# A nanobody against a Tn5 transposase dimerisation domain

The target is a Transposase Tn5 dimerisation domain-containing protein from Gammaproteobacteria.

Target sequence: MLARECPDASCHIVFTEEEWKVAYMMAHHKKPPNKPIPLSKMLNLIAQFGGYLNRKNDGEPGPTAIWIGLQRLRNFIKAKNVYDGISI

Starting nanobody, numbered sequentially: QVQLQESGGGLVQPGGSLRLSCAASGRVSSTDAMSWFRQAPGKEREFVAVADGRSGRTFYADSVQGRFTVSRDDAKNTVYLQMNSLKPEDTAVYYCAISEHFITALRSGYWGQGTQVTVSA

The two are predicted to dock like this:
Amino acid sequence: MLARECPDASCHIVFTEEEWKVAYMMAHHKKPPNKPIPLSKMLNLIAQFGGYLNRKNDGEPGPTAIWIGLQRLRNFIKAKNVYDGISI
Amino acid sequence: QVQLQESGGGLVQPGGSLRLSCAASGRVSSTDAMSWFRQAPGKEREFVAVADGRSGRTFYADSVQGRFTVSRDDAKNTVYLQMNSLKPEDTAVYYCAISEHFITALRSGYWGQGTQVTVSA
């Protein structure tokens, strides 16, 4: 997986600011940081949206959990944008 | 701009085999991810297989592991899906996607129009 290839890379190499900030907020229920999180952390959050349990045993998340998580993230972003558009 | 066309779908009995092809027109990098997805009626499009050009590795959904094999011919800009031991639950429209990374397929990937695979007695 890409995270195993570049574990220290910033997630902004493949994710937009909107994507990683929304993912962070949905996962942690807190304001996102001003700087992008590591790619491996971002992929882990996305996989958790897709049902990955993130236990300490081992095993990186697979493509199925990541794909489901990406679709959910897109829906989270759509929902946020609708809410923001109504509020402004 | 890349245009994709899947082929090789059809009607097959359980236990049968099919080979899907997806030919790309336009510029495709050998480092791109070439992926297969499927969508059954009333269901979300789900991941099937990926041939990741950057790592040279292949990955499969658990439901198809050991039965399906993804491969690519970069000289022809074509990705294949060999489907063996087909089951009725494999019935779906199969889509290929090409993207810079697997994880960008949804946002910025190129997608084919799909080919129907039907597995029934």
């Amino acid at each position: 997986m890409l995270a195993r290839e570049c574990p220290d890379a910033s997630c902004h190499i493949v994710f937009t600011e909107e994507e990683w900030k929304v993912a962070y907020m949905m996962a942690h229920h807190k304001k996102p940081p001003n700087k992008p999180i590591p790619l491996s952390k971002m992929l882990n959050l996305i996989a958790q949206f897709g049902g990955y349990l993130n236990r300490k045993n081992d095993g990186e998340p697979g493509p199925t959990a990541i794909w489901i998580g990406l679709q959910r993230l897109r829906n989270f972003i759509k929902a946020k944008n609708v809410y923001d558009g109504i509020s402004i | 701009q890349v245009q994709l066309q899947e082929s090789g779908g059809g009607l097959v009995q359980p236990g049968g085999s099919l080979r899907l092809s997806c030919a790309a027109s336009g510029r495709v990098s050998s480092t791109d991810a070439m992926s297969w997805f499927r969508q059954a009626p009333g269901k979300e499009r789900e991941f099937v297989a990926v041939a990741d050009g950057r790592s040279g590795r292949t990955f499969y959904a658990d439901s198809v592991q050991g039965r399906f094999t993804v491969s690519r011919d970069d000289a022809k800009n074509t990705v294949y899906l060999q489907m063996n031991s087909l089951k009725p639950e494999d019935t779906a429209v199969y889509y290929c996607a090409i993207s810079e990374h697997f994880i960008t397929a949804l946002r910025s990937g190129y997608w084919g129009q799909g080919t129907q695979v039907t597995v029934s007695a």

All structures and binding effects described here are computed predictions, not measurements.

## CDR2 and CDR3 near the target's N-terminus

According to the prediction, the F59Y+F102W+T104A variant binds far worse than its parent (the best design so far, here the starting nanobody). The binder's Phe59 and Phe102 originally rest against target Pro63, with Phe59 also reaching Met1, while Thr104 grazes Val14. Larger rings may crowd this patch, but the variant has no reliable placement to inspect.

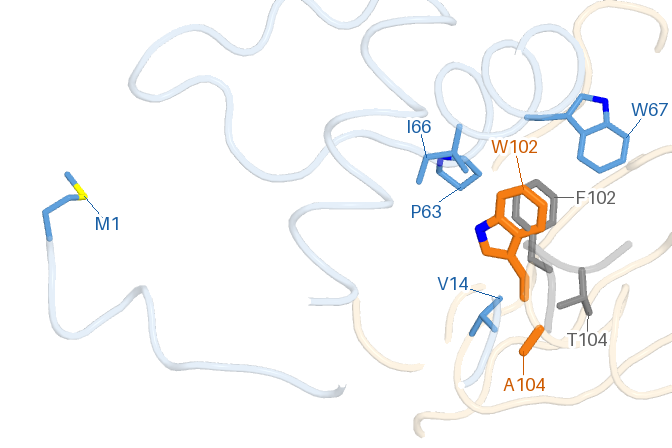
F102W and T104A near target Val14, Pro63 and Ile66, with old side chains gray, new ones orange and target residues blue. In every panel, a dashed line is a polar contact in that particular model; only those that persist from model to model count as bonds in the text.

R57I+F102I+T104L is likely a large setback. Removing the binder's Arg57 should relieve repulsion from target Arg4, but the variant also gives up the ring against Pro63 and enlarges position 104. It finds no convincing fit, and the three effects cannot be separated.

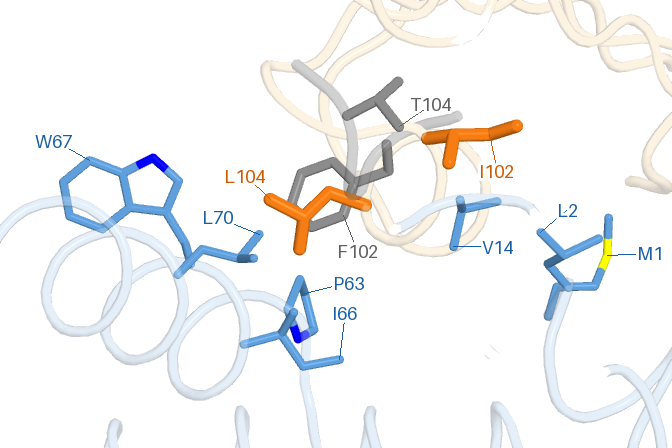
F102I and T104L near target Val14, Pro63 and Ile66.

With S55Y in place, the binder appears to fall far behind the parent. Ser55 only brushes target Glu5, and so slight a contact does not explain why tyrosine leaves the complex unresolved.

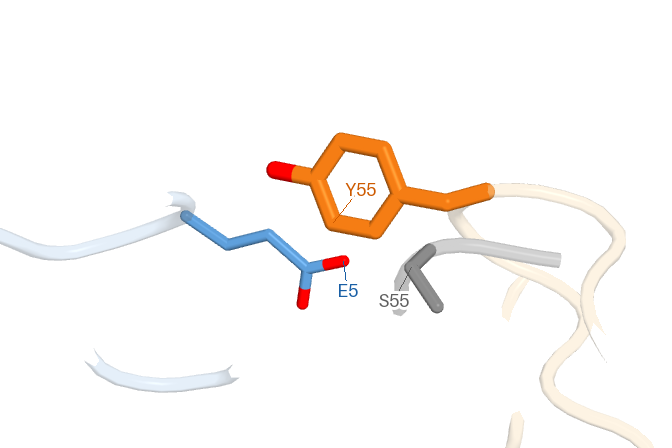
S55Y beside target Glu5.

## CDR3 along Glu19 and Trp67

The R107F variant is predicted to bind far worse than the parent. The binder's Arg107 forms a salt bridge with target Glu19, hydrogen-bonds to the backbone of Val14 and lies against Thr16. A phenyl ring can make neither polar interaction, which plausibly explains why no dependable complex emerges.

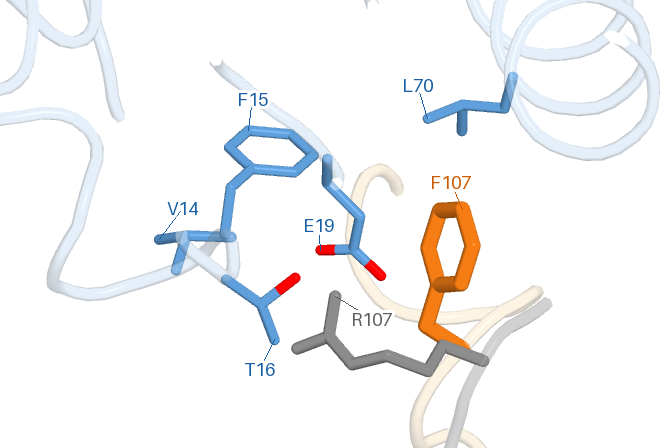
R107F near target Val14, Thr16 and Glu19.

A105I is likely an improvement. Alanine hardly reaches target Trp67, whereas isoleucine settles against it, probably covering more of the broad indole ring with hydrophobic surface. Elsewhere, the binder's Arg45 gains packing against Trp67 and Phe102 reaches Ile66, although Arg107 slips off Thr16. This variant becomes the parent.

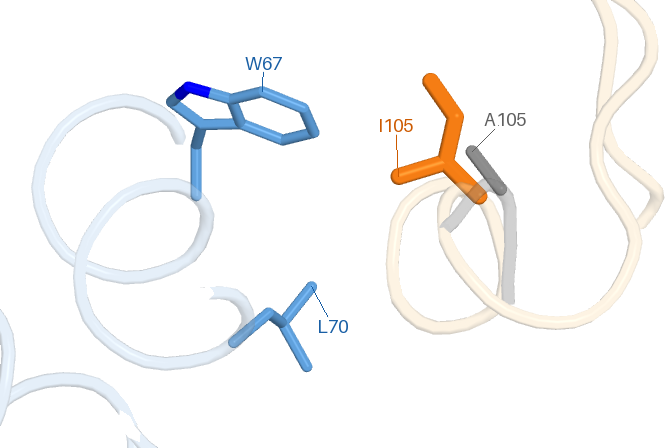
A105I beside target Trp67 and Leu70.

With F102Y+L106S+R107K in place, the binder appears to underperform the parent badly, and its position on the target is uncertain. The parent's Leu106 nestles among target Trp67, Leu70, Gln71 and Arg74, a span too wide for serine. Lysine keeps the charge of Arg107 but may not reach both Glu19 and Val14, and tyrosine brings a hydroxyl to the nonpolar contacts of Phe102. Any of these could contribute.

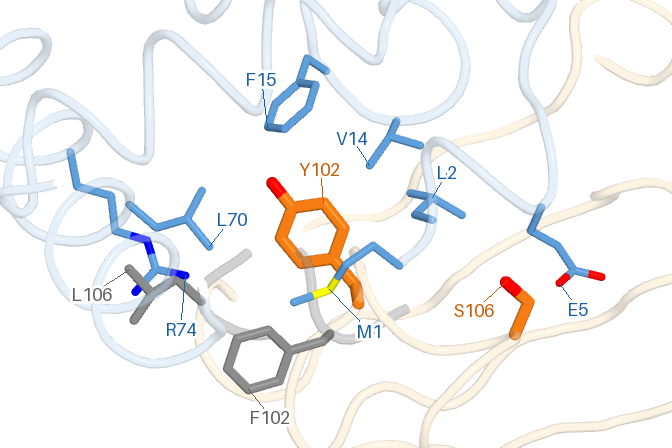
F102Y and L106S, with target Leu2, Val14, Leu70 and Arg74.

## The Val14 and Phe15 patch and its surroundings

According to the prediction, the I103E variant binds far worse than the parent. The binder's Ile103 sits against target Val14, Phe15 and Leu43. Glutamate keeps no lasting contact, and the nanobody docks differently, suggesting that burying a charge in this hydrophobic patch is too costly.

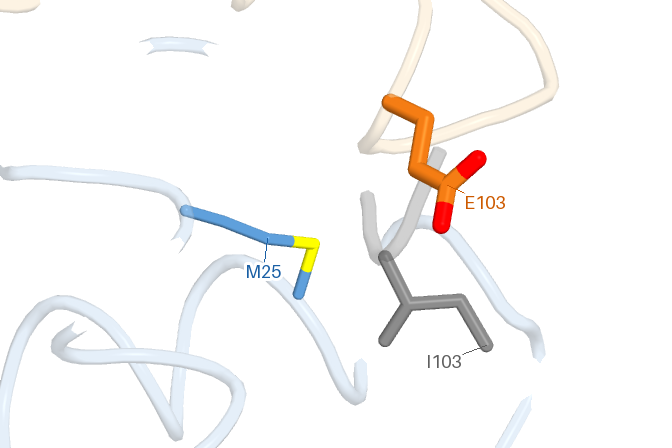
I103E with target Met25, the parent overlaid on the variant's pose.

F59I+F102S+I103L is likely a major setback. Leucine preserves the hydrophobic character of position 103, but the binder loses both rings that meet target Met1 and Pro63, and serine is poorly suited to covering Ile66. That lost surface may be why no trustworthy arrangement appears, though no swap is isolated.

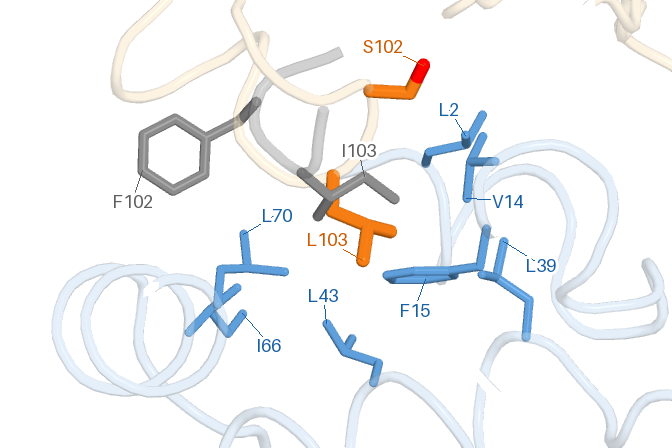
I103L and F102S near target Val14, Phe15, Leu43 and Ile66.

With R57W+F102G+T104V in place, the binder appears to trail the parent by a wide margin and has no well-defined docking. Glycine removes the side chain that meets target Met1, Pro63 and Ile66, and may loosen CDR3. The bulky tryptophan near target Arg4 or the valine near Val14 could share the blame.

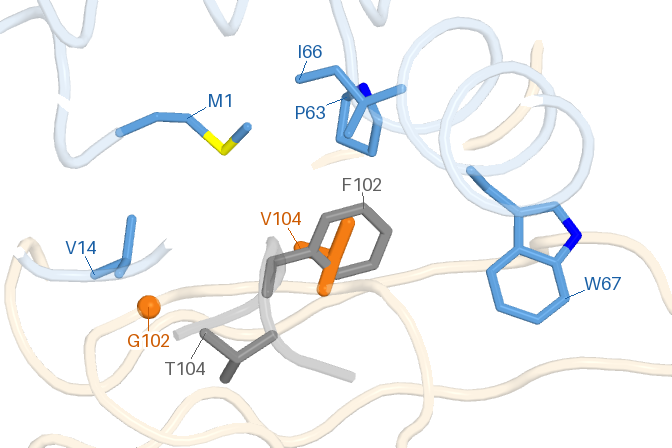
F102G and T104V near target Val14, Pro63 and Ile66, overlaid on the parent's pose.

The T104S variant is predicted to bind about as well as the parent. Both side chains just graze target Val14, so threonine's methyl group seems to add little. The binder's Arg54 also loses contact with target Glu5, at no evident cost. The parent keeps Thr104.

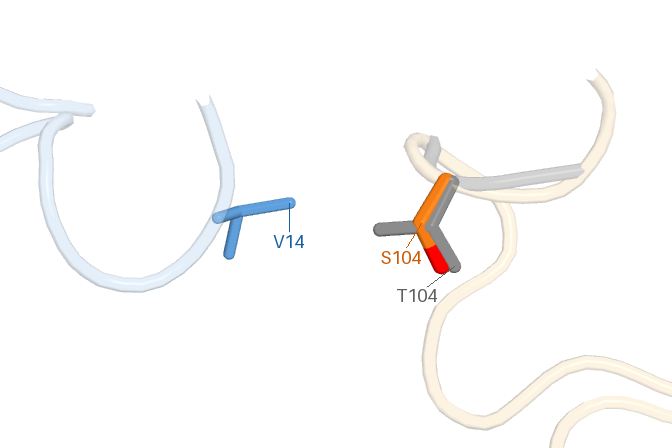
T104S beside target Val14.

## The Glu5 edge and the Trp67 helix

R54N+R57H+L106Y is likely a setback. Tyr106 gains a hydrogen bond to target Glu19 and still meets Leu70 and Arg74, but loses leucine's contacts with Trp67 and Gln71. The binder's Arg45 also loses its packing against Trp67, and Phe102 leaves Ile66. Asn54 only skims target Glu5, and His57 makes no persistent contact. The new hydrogen bond apparently cannot repay these combined losses.

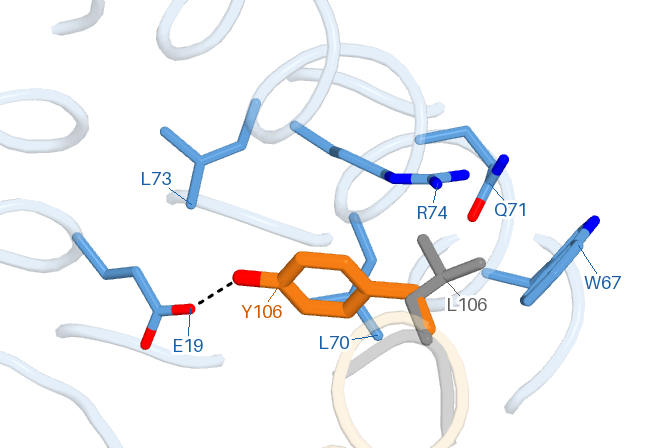
L106Y among target Glu19, Trp67, Leu70, Gln71 and Arg74.

With S55G in place, the binder appears to match the parent. Glycine brushes target Glu5 just as serine does, so the hydroxyl seems dispensable. The swap is not carried forward.

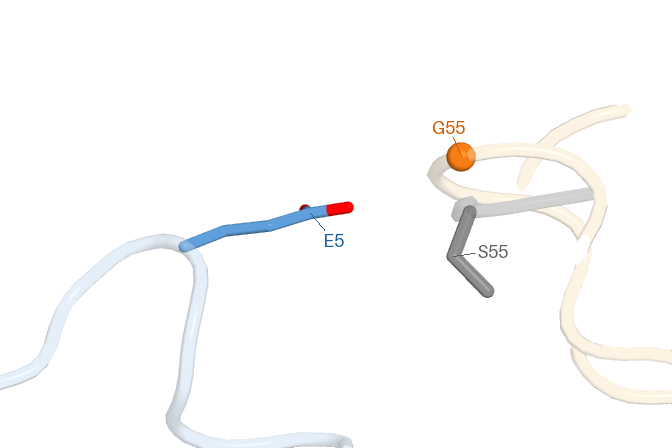
S55G beside target Glu5.

According to the prediction, the F102I+I105A+R107Y variant binds far worse than the parent. It replaces the ring against target Pro63, undoes the isoleucine against Trp67 and removes the charge that pairs with Glu19. With three contact points altered together, the model cannot place the binder reliably.

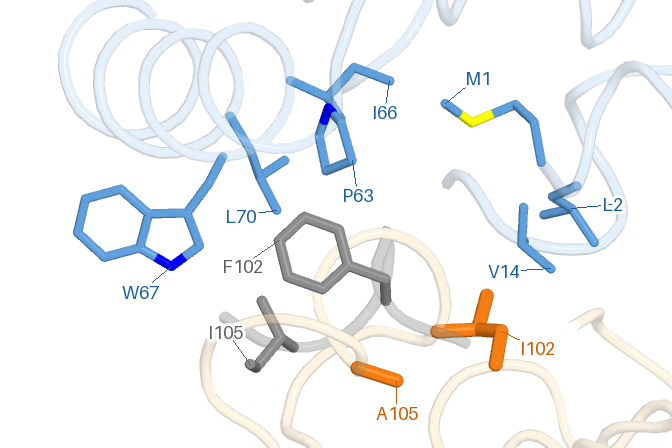
F102I and I105A near target Pro63, Ile66 and Trp67.

R54K+S55N+F59P is likely a large setback. Pro59 still meets target Pro63 but loses phenylalanine's contact with Met1, which Asn55 only skims. Lys54 has less contact with target Glu5 than arginine does, and the binder's His101 leaves Val14. Proline might also strain the backbone, but the cause cannot be pinned on one swap.

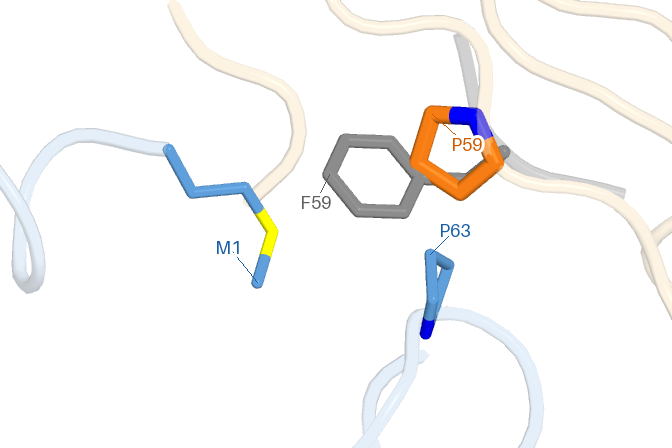
F59P beside target Met1 and Pro63.

## Around Phe15 and Pro63

With T31D+S55Y+I103A in place, the binder appears to outbind the parent, and this variant becomes the new parent. Ala103 keeps target Phe15 but gives up Val14 and Leu43. Tyr55 shifts from serine's light contact with Glu5 to equally light ones with Leu2 and Cys6, while position 31 stays clear of the target. The binder's Arg107 regains Thr16, as Arg45 and Arg54 lose packing against Trp67 and Glu5, respectively.

These contacts do not explain the gain, and no single swap earns the credit. S55Y alone fares very badly in the starting design, so its effect seems to depend on the surrounding sequence.

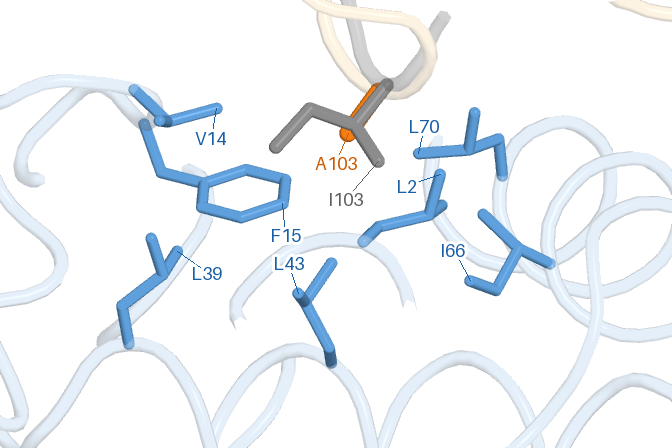
I103A near target Val14, Phe15 and Leu43.

The R57F variant is predicted to bind far worse than the parent, with no credible docking. The binder's Arg57 lies close to target Arg4, so removing its charge looks attractive. The contacts do not explain the loss, which warns against assuming that a like-charge pair is safe to remove.

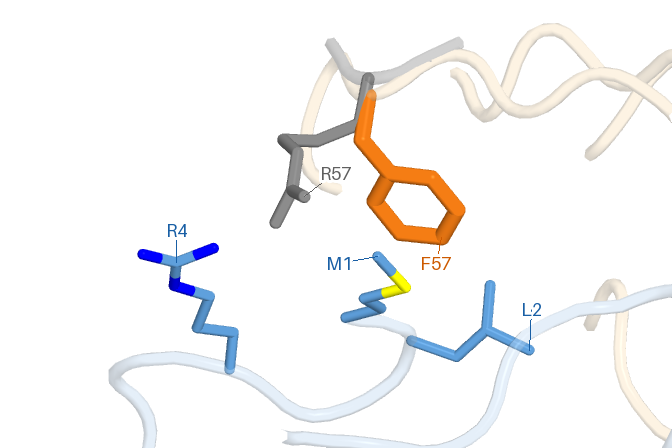
R57F near target Met1, Leu2 and Arg4, overlaid on the parent's pose.

F59W+L106V+R107Y is likely a severe setback, and the complex is left undefined. Valine has less reach than leucine along the target's Trp67 helix, tyrosine cannot form the salt bridge to Glu19, and tryptophan adds bulk near Met1 and Pro63. Losing Arg107 is a plausible cause, given R107F, but is not isolated here.

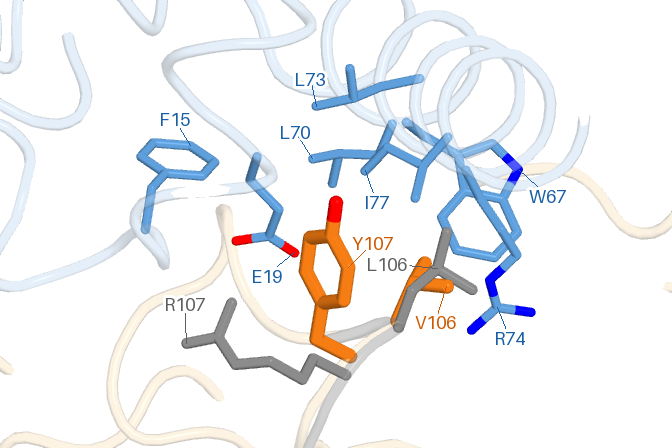
R107Y and L106V near target Glu19, Trp67, Leu70 and Arg74, overlaid on the parent's pose.

With V50W in place, the binder appears to underperform the parent greatly, finding no clear seat on the target. Val50 already contacts target Pro63, as do the binder's Phe47, Phe59 and Phe102. There is probably no room for an indole in that company.

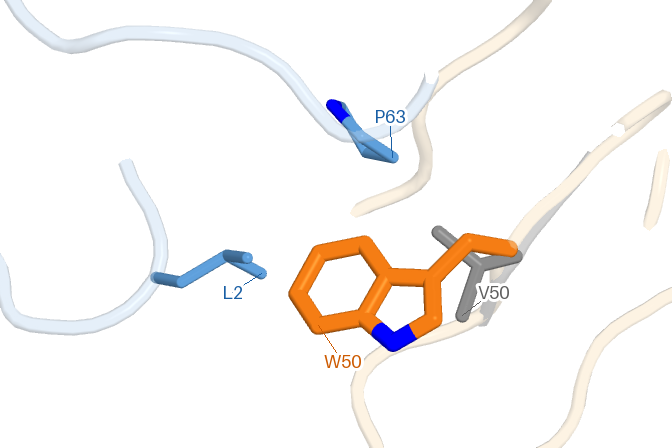
V50W near target Leu2 and Pro63, overlaid on the parent's pose.

According to the prediction, the A103V variant binds about as well as the parent. Valine keeps target Phe15 and adds Leu2 and Val14, while the binder's Val50 loses Pro63. More contact at position 103 brings no clear benefit, and Ala103 stays.

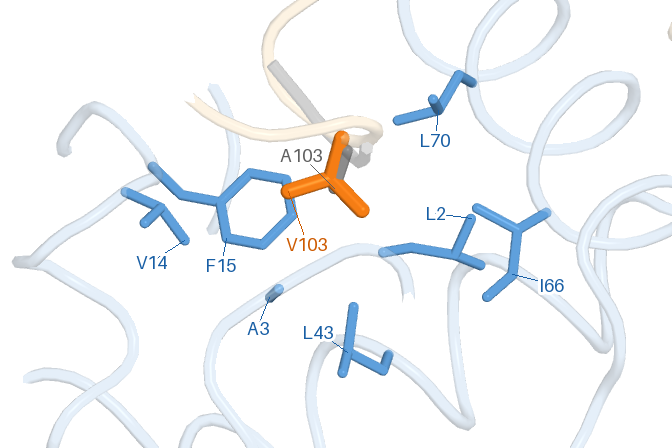
A103V near target Leu2, Val14 and Phe15.

## What the target wants

The best design carries T31D+S55Y+I103A+A105I. It is predicted to bind far better than the starting nanobody, with moderate confidence in the modelled interface.

Final sequence: QVQLQESGGGLVQPGGSLRLSCAASGRVSSDDAMSWFRQAPGKEREFVAVADGRYGRTFYADSVQGRFTVSRDDAKNTVYLQMNSLKPEDTAVYYCAISEHFATILRSGYWGQGTQVTVSA

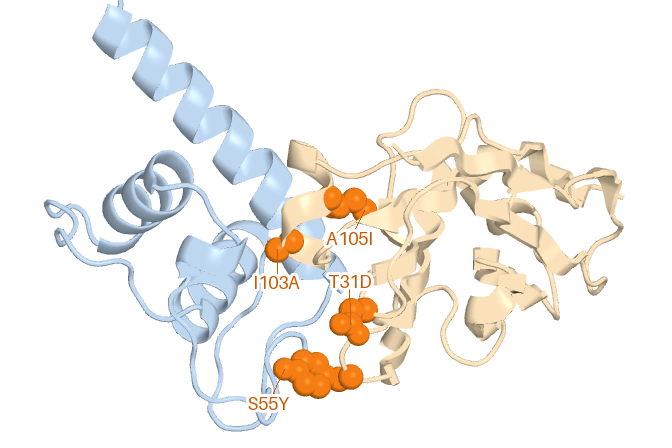
The final complex, with the target pale blue, the binder pale orange and side chains that differ from the start as orange spheres.

The predictions favor hydrophobic cover for the target's Trp67 helix. The binder's Ile105, the only swap that helps on its own, joins Leu106 and framework residues Phe37, Phe47 and Trp111 against Trp67, while Arg45 adds a backbone hydrogen bond. Around target Pro63, they favor a compact Val50 and phenylalanines at 59 and 102. Every variant replacing Phe59, Phe102 or Leu106 fares worse, though always with other swaps present.

The main polar anchor appears to be the binder's Arg107, linking target Glu19 and the Val14 backbone. Position 103 suits a small or medium nonpolar side chain against target Phe15, and 104 tolerates threonine or serine. The predictions argue against glutamate at 103, tryptophan at 50 and aromatic replacements for Arg107. They also favor keeping Arg57, despite its closeness to target Arg4.